Target: a homing endonuclease LAGLIDADG domain-containing protein, with sequence MNSILNPYYVVGFVDGEGCFSITVNRHHGRLLEVRLLFAIELEESDEEILERIRTTLSCGNIYRLIYKSHPKWQPHCKLKVSNIRDISEKVIPFFTKYPLQAKKKLQFEKFCRVARLIKEKRHLGNDNIKEILRIRSEV

Starting binder, a nanobody numbered sequentially along its chain: EVKLVESGGGLVQPGGSLRLSCAASGSILNFLIMGWYRQTPGKQRDLVADILRSDTTYYGDSVKGRFTISRDNTKNTVYLQMNSLKPEDTAVYYCYGMTPYLNTYWGQGTQVTVSS

Structure prediction before any mutation:
């Protein structure tokens, strides 16, 4: 049974195990896209908590991962949210209402700043790529 | 629904200072990020400064060390203190705010001119 979790449990879990990442894809040396990813990757035996986190966030997909370069490792499962709609409607509002408290706080802040630039580009046609690269590189 | 109104722009000599204000018609605590962009004719808007709900601040490279963003939650106002102004700082300065749902609100802009 995939019951909803206490939101602050989710925050604590994400502070420890979560990732807010910004990927810049290039094609023929030219920047093509900037992608945002919220993810949690665990060993497959821990899949139940990922299902409960997904239910609590009301978004995301869970994938099974096998690492061919490390064939003796157990399979993993990964909760991923990568579409801008779920990021802006579910992920960012959740962690704004229930703030991260530890090392993922800075990652989340950068994630939000880049999310704004991606959304603004789609609405205004502005080229914010240089600014996105700068945000990603900040310490 | 929320309106942002800039003030404090004007003409100033190189090396001078100005303080911009951005007054919101509602609580600025509803914004995840507030800040300032500037635009010179024929160019896209450049980030000047951000202030997050956490009070963490970020600055564009060309203004770092010279400009300071701050806010007063009781007055629902964000400020930009601009010191050591240069002719390159001449632009229209826009206040903005973004909600946690990524809805962005912009002010009308205020002109800053730095010239001898």
């Amino acid at each position: 049974m995939n019951s909803i979790l206490n939101p602050y449990y989710v925050v604590g879990f994400v502070d420890g195990e979560g990732c807010f990442s910004i990927t810049v894809n290039r094609h023929h040396g030219r920047l093509l896209e900037v992608r945002l990813l919220f993810a949690i990757e665990l060993e497959e035996s821990d899949e139940e908590i990922l299902e409960r986190i997904r239910t609590t966030l009301s978004c995301g997909n869970i994938y099974r991962l096998i690492y061919k370069s490390h064939p003796k490792w157990q399979p993993h499962c990964k909760l991923k949210v990568s579409n801008i709609r779920d990021i802006s409607e579910k992920v960012i509002p959740f962690f704004t209402k229930y703030p991260l408290q530890a090392k993922k706080k800075l990652q989340f802040e950068k994630f939000c700043r880049v999310a704004r630039l991606i959304k603004e580009k789609r609405h205004l046609g502005n080229d914010n790529i240089k600014e996105i690269l700068r945000i990603r590189s900040e310490v | 629904e929320v309106k942002l109104v800039e003030s404090g722009g004007g003409l100033v000599q190189p090396g001078g200072s100005l303080r911009l204000s951005c007054a919101a018609s509602g609580s600025i605590l509803n914004f995840l990020i507030m800040g300032w962009y500037r635009q010179t004719p024929g160019k896209q808007r450049d980030l000047v400064a951000d202030i997050l709900r956490s009070d963490t601040t970020y600055y564009g490279d060309s203004v770092k060390g010279r400009f300071t963003i701050s806010r007063d939650n009781t007055k629902n106002t964000v400020y930009l203190q601009m010191n050591s102004l240069k002719p390159e700082d001449t632009a229209v300065y826009y206040c903005y705010g973004m909600t946690p749902y990524l809805n962005t609100y912009w002010g009308q802009g205020t002109q800053v001119t730095v010239s001898s």

Every structure and binding outcome here comes from computational prediction, and nothing was measured.

## Mutant 1: Asp50→Ser

Does Asp50→Ser, in the binder's CDR2 loop, improve binding over the reference, meaning the best design so far?

Prediction: No, it makes binding worse.

Asp50 only grazes the target's Arg113 and Arg116, yet with serine the binder has no reliable modelled placement. Opposite charges attract without close packing, so losing a negative charge beside two arginines may be the cost. The starting design remains the reference.

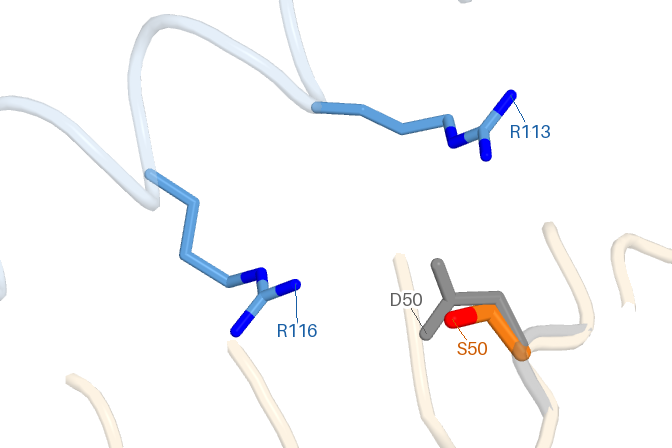
Asp50→Ser laid onto the reference pose near the target's Arg113 and Arg116, with the old side chain gray, the new one orange and target residues blue. Only one of the repeated predictions is pictured each time, with dashes for its possible hydrogen bonds; a bond that most other predictions lack is treated as absent in the text.

## Mutant 2: Arg53→Ile

Is the Arg53→Ile version, altered in CDR2, a better binder than the reference?

Prediction: Yes, it is a far better binder.

Arg53 rests against the target's Thr96, whereas isoleucine makes no lasting contact with the target, so the contacts do not explain the gain. Shedding a long, positively charged side chain near a lysine- and arginine-rich surface might help. This mutant becomes the reference.

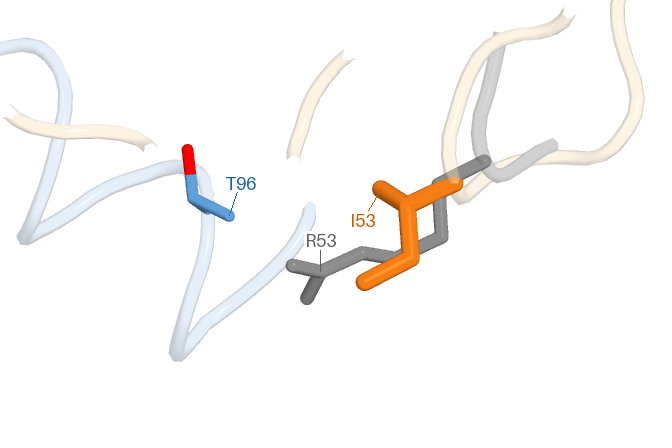
Arg53→Ile beside the target's Thr96.

## Mutant 3: Ser54→Leu

After Ser54→Leu in CDR2, does the binder hold the target more or less tightly?

Prediction: Much less tightly, it seems.

The hydroxyl of Ser54 hydrogen-bonds to the target's Glu109. With leucine, no dependable pose emerges. Leucine cannot make that bond and would put a larger, oily group beside a carboxylate, which plausibly accounts for the loss. Ser54 stays.

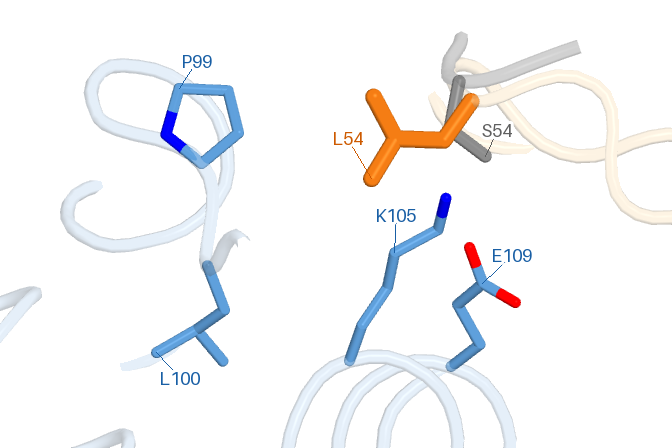
Ser54→Leu with the target's Pro99, Leu100, Lys105 and Glu109.

## Mutant 4: Leu102→Met

Does Leu102→Met, in the CDR3 loop, improve binding to the target?

Prediction: No, it weakens binding.

Leu102 sits against the target's Ser88, Ala115 and Lys119. Methionine keeps these contacts and reaches Ile84 and Ile92 as well, but the binder's neighbouring Tyr101 loses touch with the target's Glu89. The longer, more flexible chain may fit this site awkwardly despite touching more of it. The reference is unchanged.

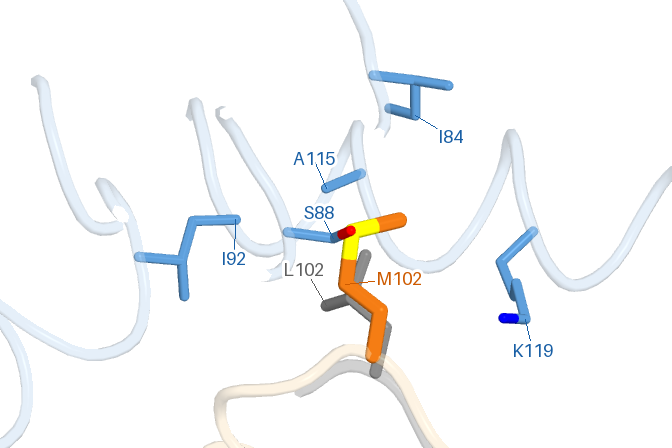
Leu102→Met among the target's Ile84, Ser88, Ile92, Ala115 and Lys119.

## Mutant 5: Ile53→Val

Is the Ile53→Val version, one carbon smaller at this CDR2 position, a better binder than the reference?

Prediction: No, it is a poorer binder.

Neither residue touches the target consistently, so the contacts again offer no explanation. Both are uncharged, which suggests that charge is not the whole story here; an effect on the loop's own packing is possible. Ile53 is kept.

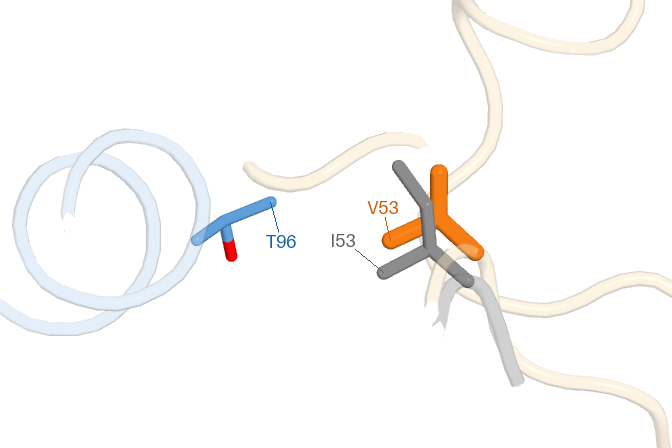
Ile53→Val near the target's Thr96.

## Mutant 6: Leu32→Arg

After Leu32→Arg in the CDR1 loop, is the binder's grip stronger or weaker?

Prediction: Much weaker, it seems.

Leu32 nestles against the target's Thr96 and Cys112, an uncharged patch on its helices. The arginine mutant cannot be placed with confidence. A long, charged side chain is probably hard to accommodate where a compact hydrocarbon fits, and burying its charge would be costly. The reference keeps Leu32.

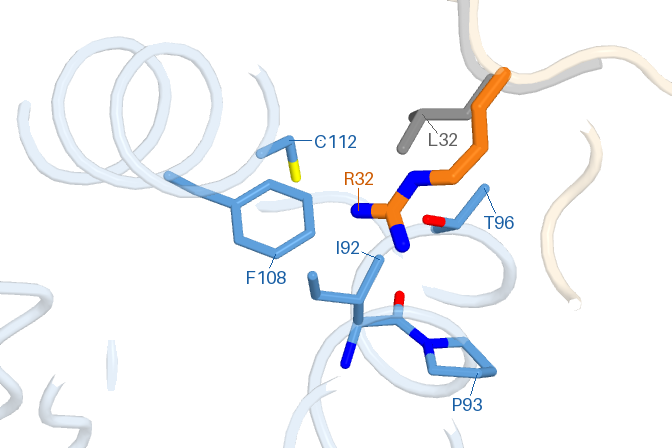
Leu32→Arg laid onto the reference pose, with the target's Ile92, Pro93, Thr96, Phe108 and Cys112.

## Mutant 7: Pro100→Leu

Does Pro100→Leu, in CDR3, improve binding to the target?

Prediction: No, it makes binding far worse.

The ring of Pro100 lies against the target's Pro93 and Thr96, and with leucine the modelled complex becomes uncertain. Both residues are nonpolar, so shape is the likelier issue: proline restrains the backbone and may hold CDR3 in a form that fits. Pro100 remains.

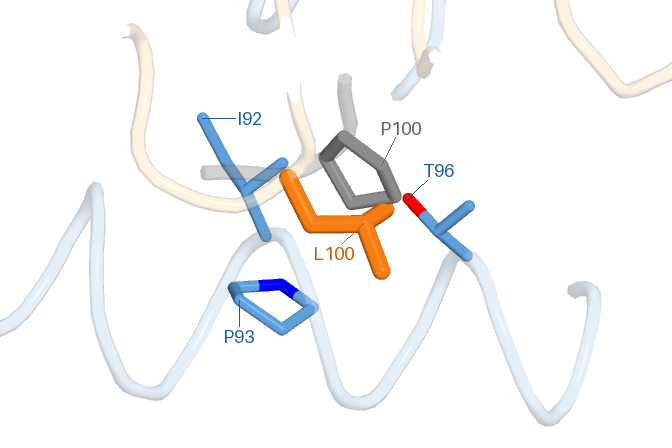
Pro100→Leu with the target's Ile92, Pro93 and Thr96.

## Mutant 8: Leu32→Tyr

Is the Leu32→Tyr version, with an aromatic ring in CDR1, a better binder than the reference?

Prediction: No, it is a far poorer binder.

Leucine's contacts with the target's Thr96 and Cys112 give way to a complex with no trustworthy pose. Tyrosine is uncharged but, like arginine, is larger than leucine and has a polar tip. Together the two mutants suggest a snug site that prefers a modest nonpolar side chain. Leu32 stays.

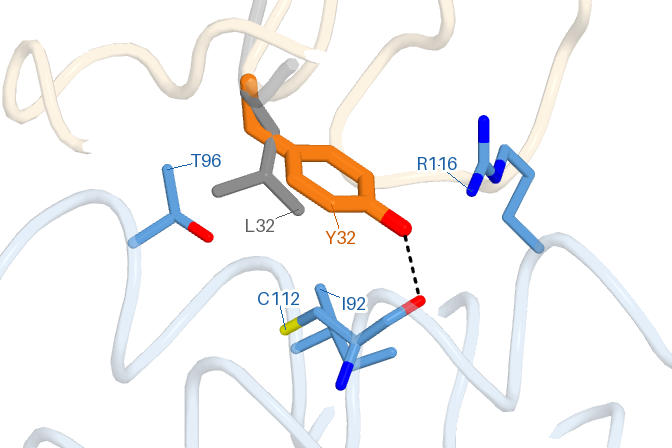
Leu32→Tyr with the target's Ile92, Thr96, Cys112 and Arg116.

## Mutant 9: Leu52→Phe

After Leu52→Phe in CDR2, does the binder hold the target more or less tightly?

Prediction: Much more tightly, it seems.

Leu52 touches only the target's Glu109. Phenylalanine spans Glu109, Cys112 and Arg113, about one turn of a helix, and the binder's Tyr58 also comes to rest on Glu109. The broad, nonpolar ring probably covers the cysteine and the hydrocarbon stems of the charged residues better than leucine can. This mutant becomes the reference, carrying Leu52→Phe/Arg53→Ile.

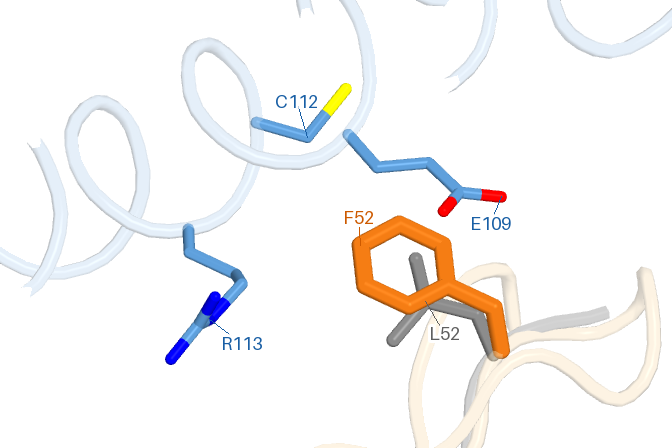
Leu52→Phe with the target's Glu109, Cys112 and Arg113.

## Mutant 10: Leu102→Val

Does Leu102→Val, in CDR3, improve binding to the target?

Prediction: Yes, it strengthens binding.

In the current reference, Leu102 contacts the target's Ser88, Ile92, Ala115 and Lys119. Valine gives up Ile92, picks up Arg116 and hydrogen-bonds to Lys119 through its backbone. The binder's Tyr37 and Thr104 also gain packing on the target's Glu131 and Arg116, respectively.

A shorter side chain may let the loop settle closer, consistent with the poorer result for methionine. Val102 joins the reference.

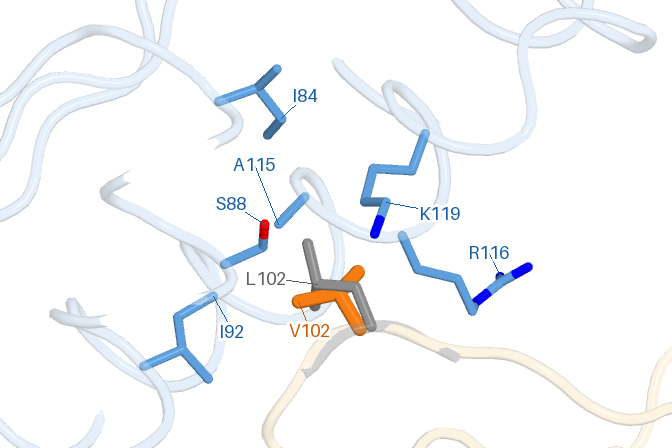
Leu102→Val among the target's Ile84, Ser88, Ile92, Ala115, Arg116 and Lys119.

## Mutant 11: Tyr101→Thr

Is the Tyr101→Thr version, altered in CDR3, a better binder than the reference?

Prediction: No, they are on par.

Tyr101 leans on the target's Glu89 and Pro93, while threonine only brushes Ser88, Pro93 and Lys119. Since the ring can go with little effect, its packing seems to contribute little. With no clear gain, the reference keeps Tyr101.

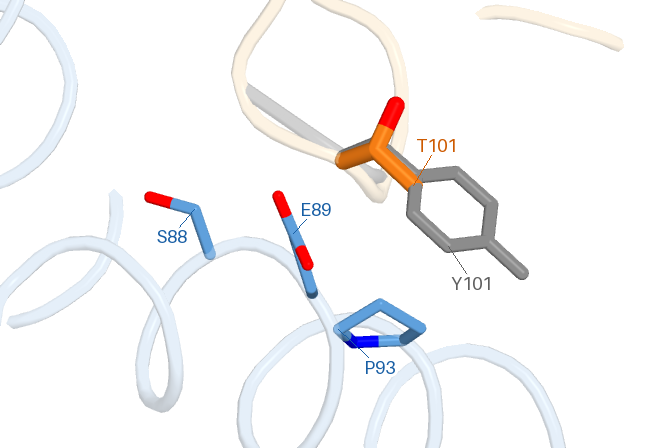
Tyr101→Thr with the target's Ser88, Glu89 and Pro93.

## Mutant 12: Tyr96→Ala

After Tyr96→Ala at the base of CDR3, is the binder's grip stronger or weaker?

Prediction: Apparently neither; binding looks unchanged.

Tyr96 lies against the target's Arg116, and alanine keeps no regular contact. Elsewhere, the binder's Ile33 leaves the target's Arg113, and Tyr37 loses its hydrogen bond and packing with Glu131. In exchange, the binder's Tyr37 and Gln44 meet the target's Leu124, with Gln44 also reaching Gly125. These gains may offset the losses. Tyr96 is retained.

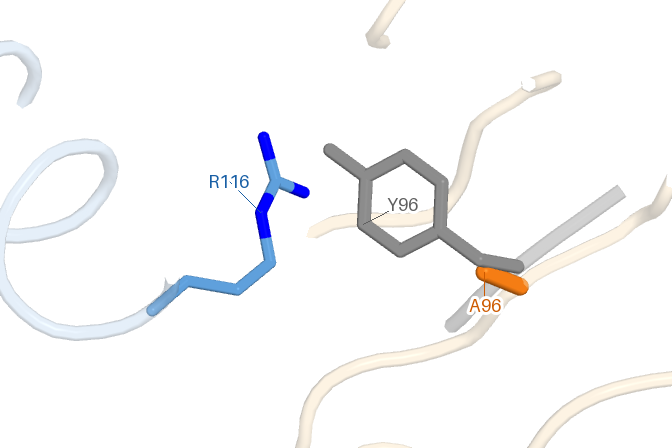
Tyr96→Ala beside the target's Arg116.

## Mutant 13: Thr56→His

Does Thr56→His, in CDR2, improve binding to the target?

Prediction: No, it is roughly neutral.

Thr56 both touches and hydrogen-bonds to the target's Glu109. Histidine does the same and adds contact with Lys105. Either side chain can donate a hydrogen bond to the carboxylate, which may be what matters here, while the extra reach brings no evident benefit. Thr56 stays.

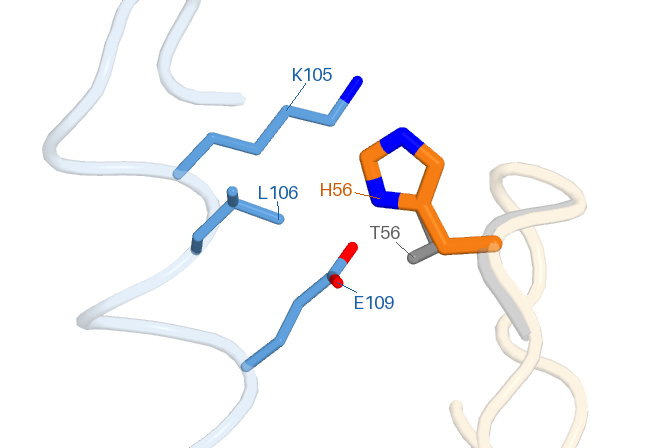
Thr56→His with the target's Lys105, Leu106 and Glu109.

## Mutant 14: Phe52→His

Is the Phe52→His version, with a different ring in CDR2, a better binder than the reference?

Prediction: No, it is a poorer binder.

Phe52 covers the target's Glu109, Cys112 and Arg113. Histidine keeps only Glu109, forming a hydrogen bond to it while the binder's Tyr58 loses its own.

Farther away, the binder's Leu47 and Asp50 gain packing on the target's Glu131 and Arg113, while Tyr37 and Gln44 lose theirs on Glu131 and Asp127. The binder's Arg45 also approaches the target's like-charged Arg122. Taken with the leucine result, this suggests that broad nonpolar coverage is worth more at position 52 than a hydrogen bond. Phe52 remains.

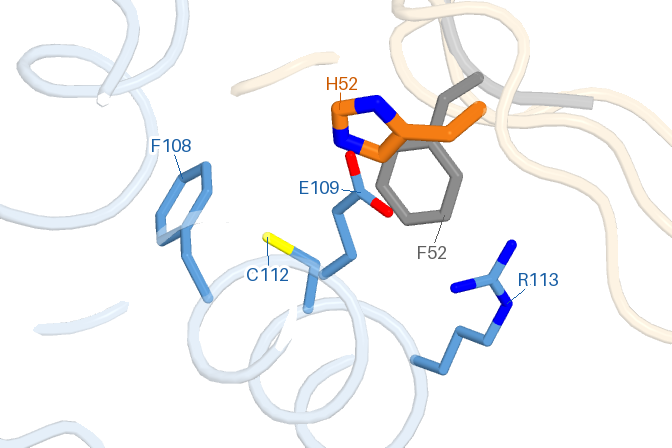
Phe52→His with the target's Phe108, Glu109, Cys112 and Arg113.

## Mutant 15: Val102→Asn

After Val102→Asn in CDR3, does the binder hold the target more or less tightly?

Prediction: Apparently neither; binding looks about the same.

Asparagine keeps valine's packing on the target's Ser88, Ala115 and Lys119, along with the backbone hydrogen bond to Lys119. It adds hydrogen bonds to Ser88 and the backbone of Ala115, and the binder's Asn103 gains one to Lys119. Both position 102 and the binder's Thr104 lose contact with the target's Arg116.

The new bonds may merely repay the cost of taking polar groups out of water. Across the four residues seen here, compactness seems to count for more than polarity. Val102 is kept.

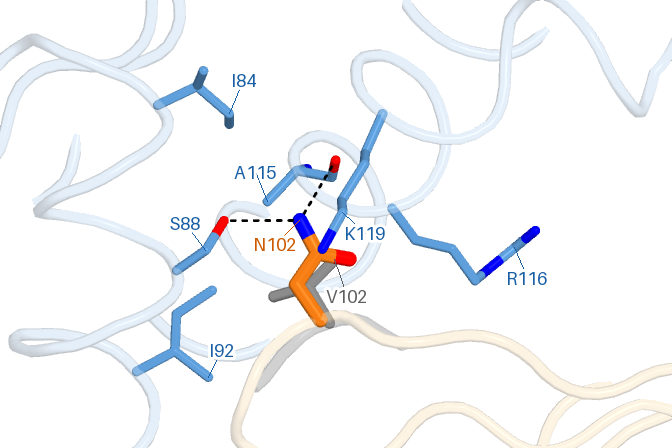
Val102→Asn among the target's Ile84, Ser88, Ile92, Ala115, Arg116 and Lys119.

## Mutant 16: Ile33→Val

Does Ile33→Val, in CDR1, improve binding to the target?

Prediction: No, it makes little difference.

Ile33 touches the target's Cys112 and Arg113, whereas the shorter valine makes no persistent contact. The loss may be cheap because the binder's Phe52 covers the same two residues in the reference. Ile33 stays.

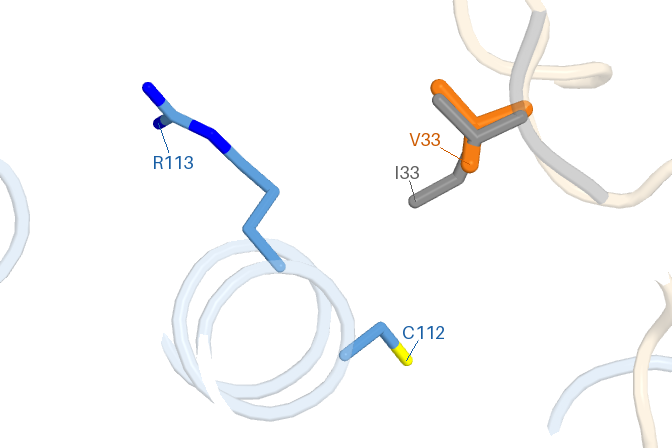
Ile33→Val with the target's Cys112 and Arg113.

## What this target wants

The best design carries Leu52→Phe/Arg53→Ile/Leu102→Val. It has a confidently modelled interface and is predicted to bind far better than the starting nanobody.

Its sequence is: EVKLVESGGGLVQPGGSLRLSCAASGSILNFLIMGWYRQTPGKQRDLVADIFISDTTYYGDSVKGRFTISRDNTKNTVYLQMNSLKPEDTAVYYCYGMTPYVNTYWGQGTQVTVSS

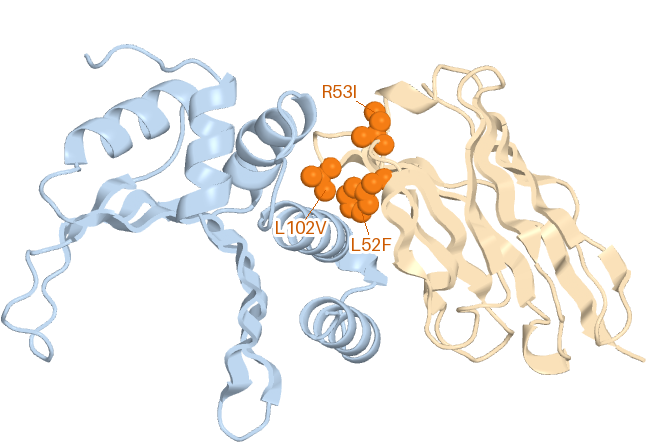
The whole final complex, with the target pale blue, the binder pale orange and the side chains that differ from the start as orange spheres.

The predictions favor a binder that covers the target's helical face from Glu109 to Lys119 with well-sized side chains. Binder position 52 does best with a broad nonpolar ring over the target's Glu109, Cys112 and Arg113. Position 32 suits leucine against Thr96 and Cys112, and position 100 suits proline beside Thr96. Position 102 prefers a compact residue, valine or asparagine, among Ser88, Ala115 and Lys119. Isoleucine is favored at 53, for reasons the contacts leave open.

The favored polar groups complement the target's charges. The binder's Ser54, Thr56 and Tyr58 all hydrogen-bond to the target's Glu109, and the binder's Asp50 forms a salt bridge with the target's Arg113 in the final model. The binder's Tyr37 bonds to the target's Arg116 and Glu131, and its Asp61 pairs with Arg134, although no substitution tests these two binder positions or Tyr58.

The predictions argue against bulky, polar-tipped residues at binder position 32, leucine at 54 or 100, methionine at 102, histidine at 52 and loss of the negative charge at 50. Positions 33, 56, 96 and 101 each tolerate the one substitution tried. Extra contacts alone do not ensure better predicted binding; the side chain's size and chemistry also have to suit the site.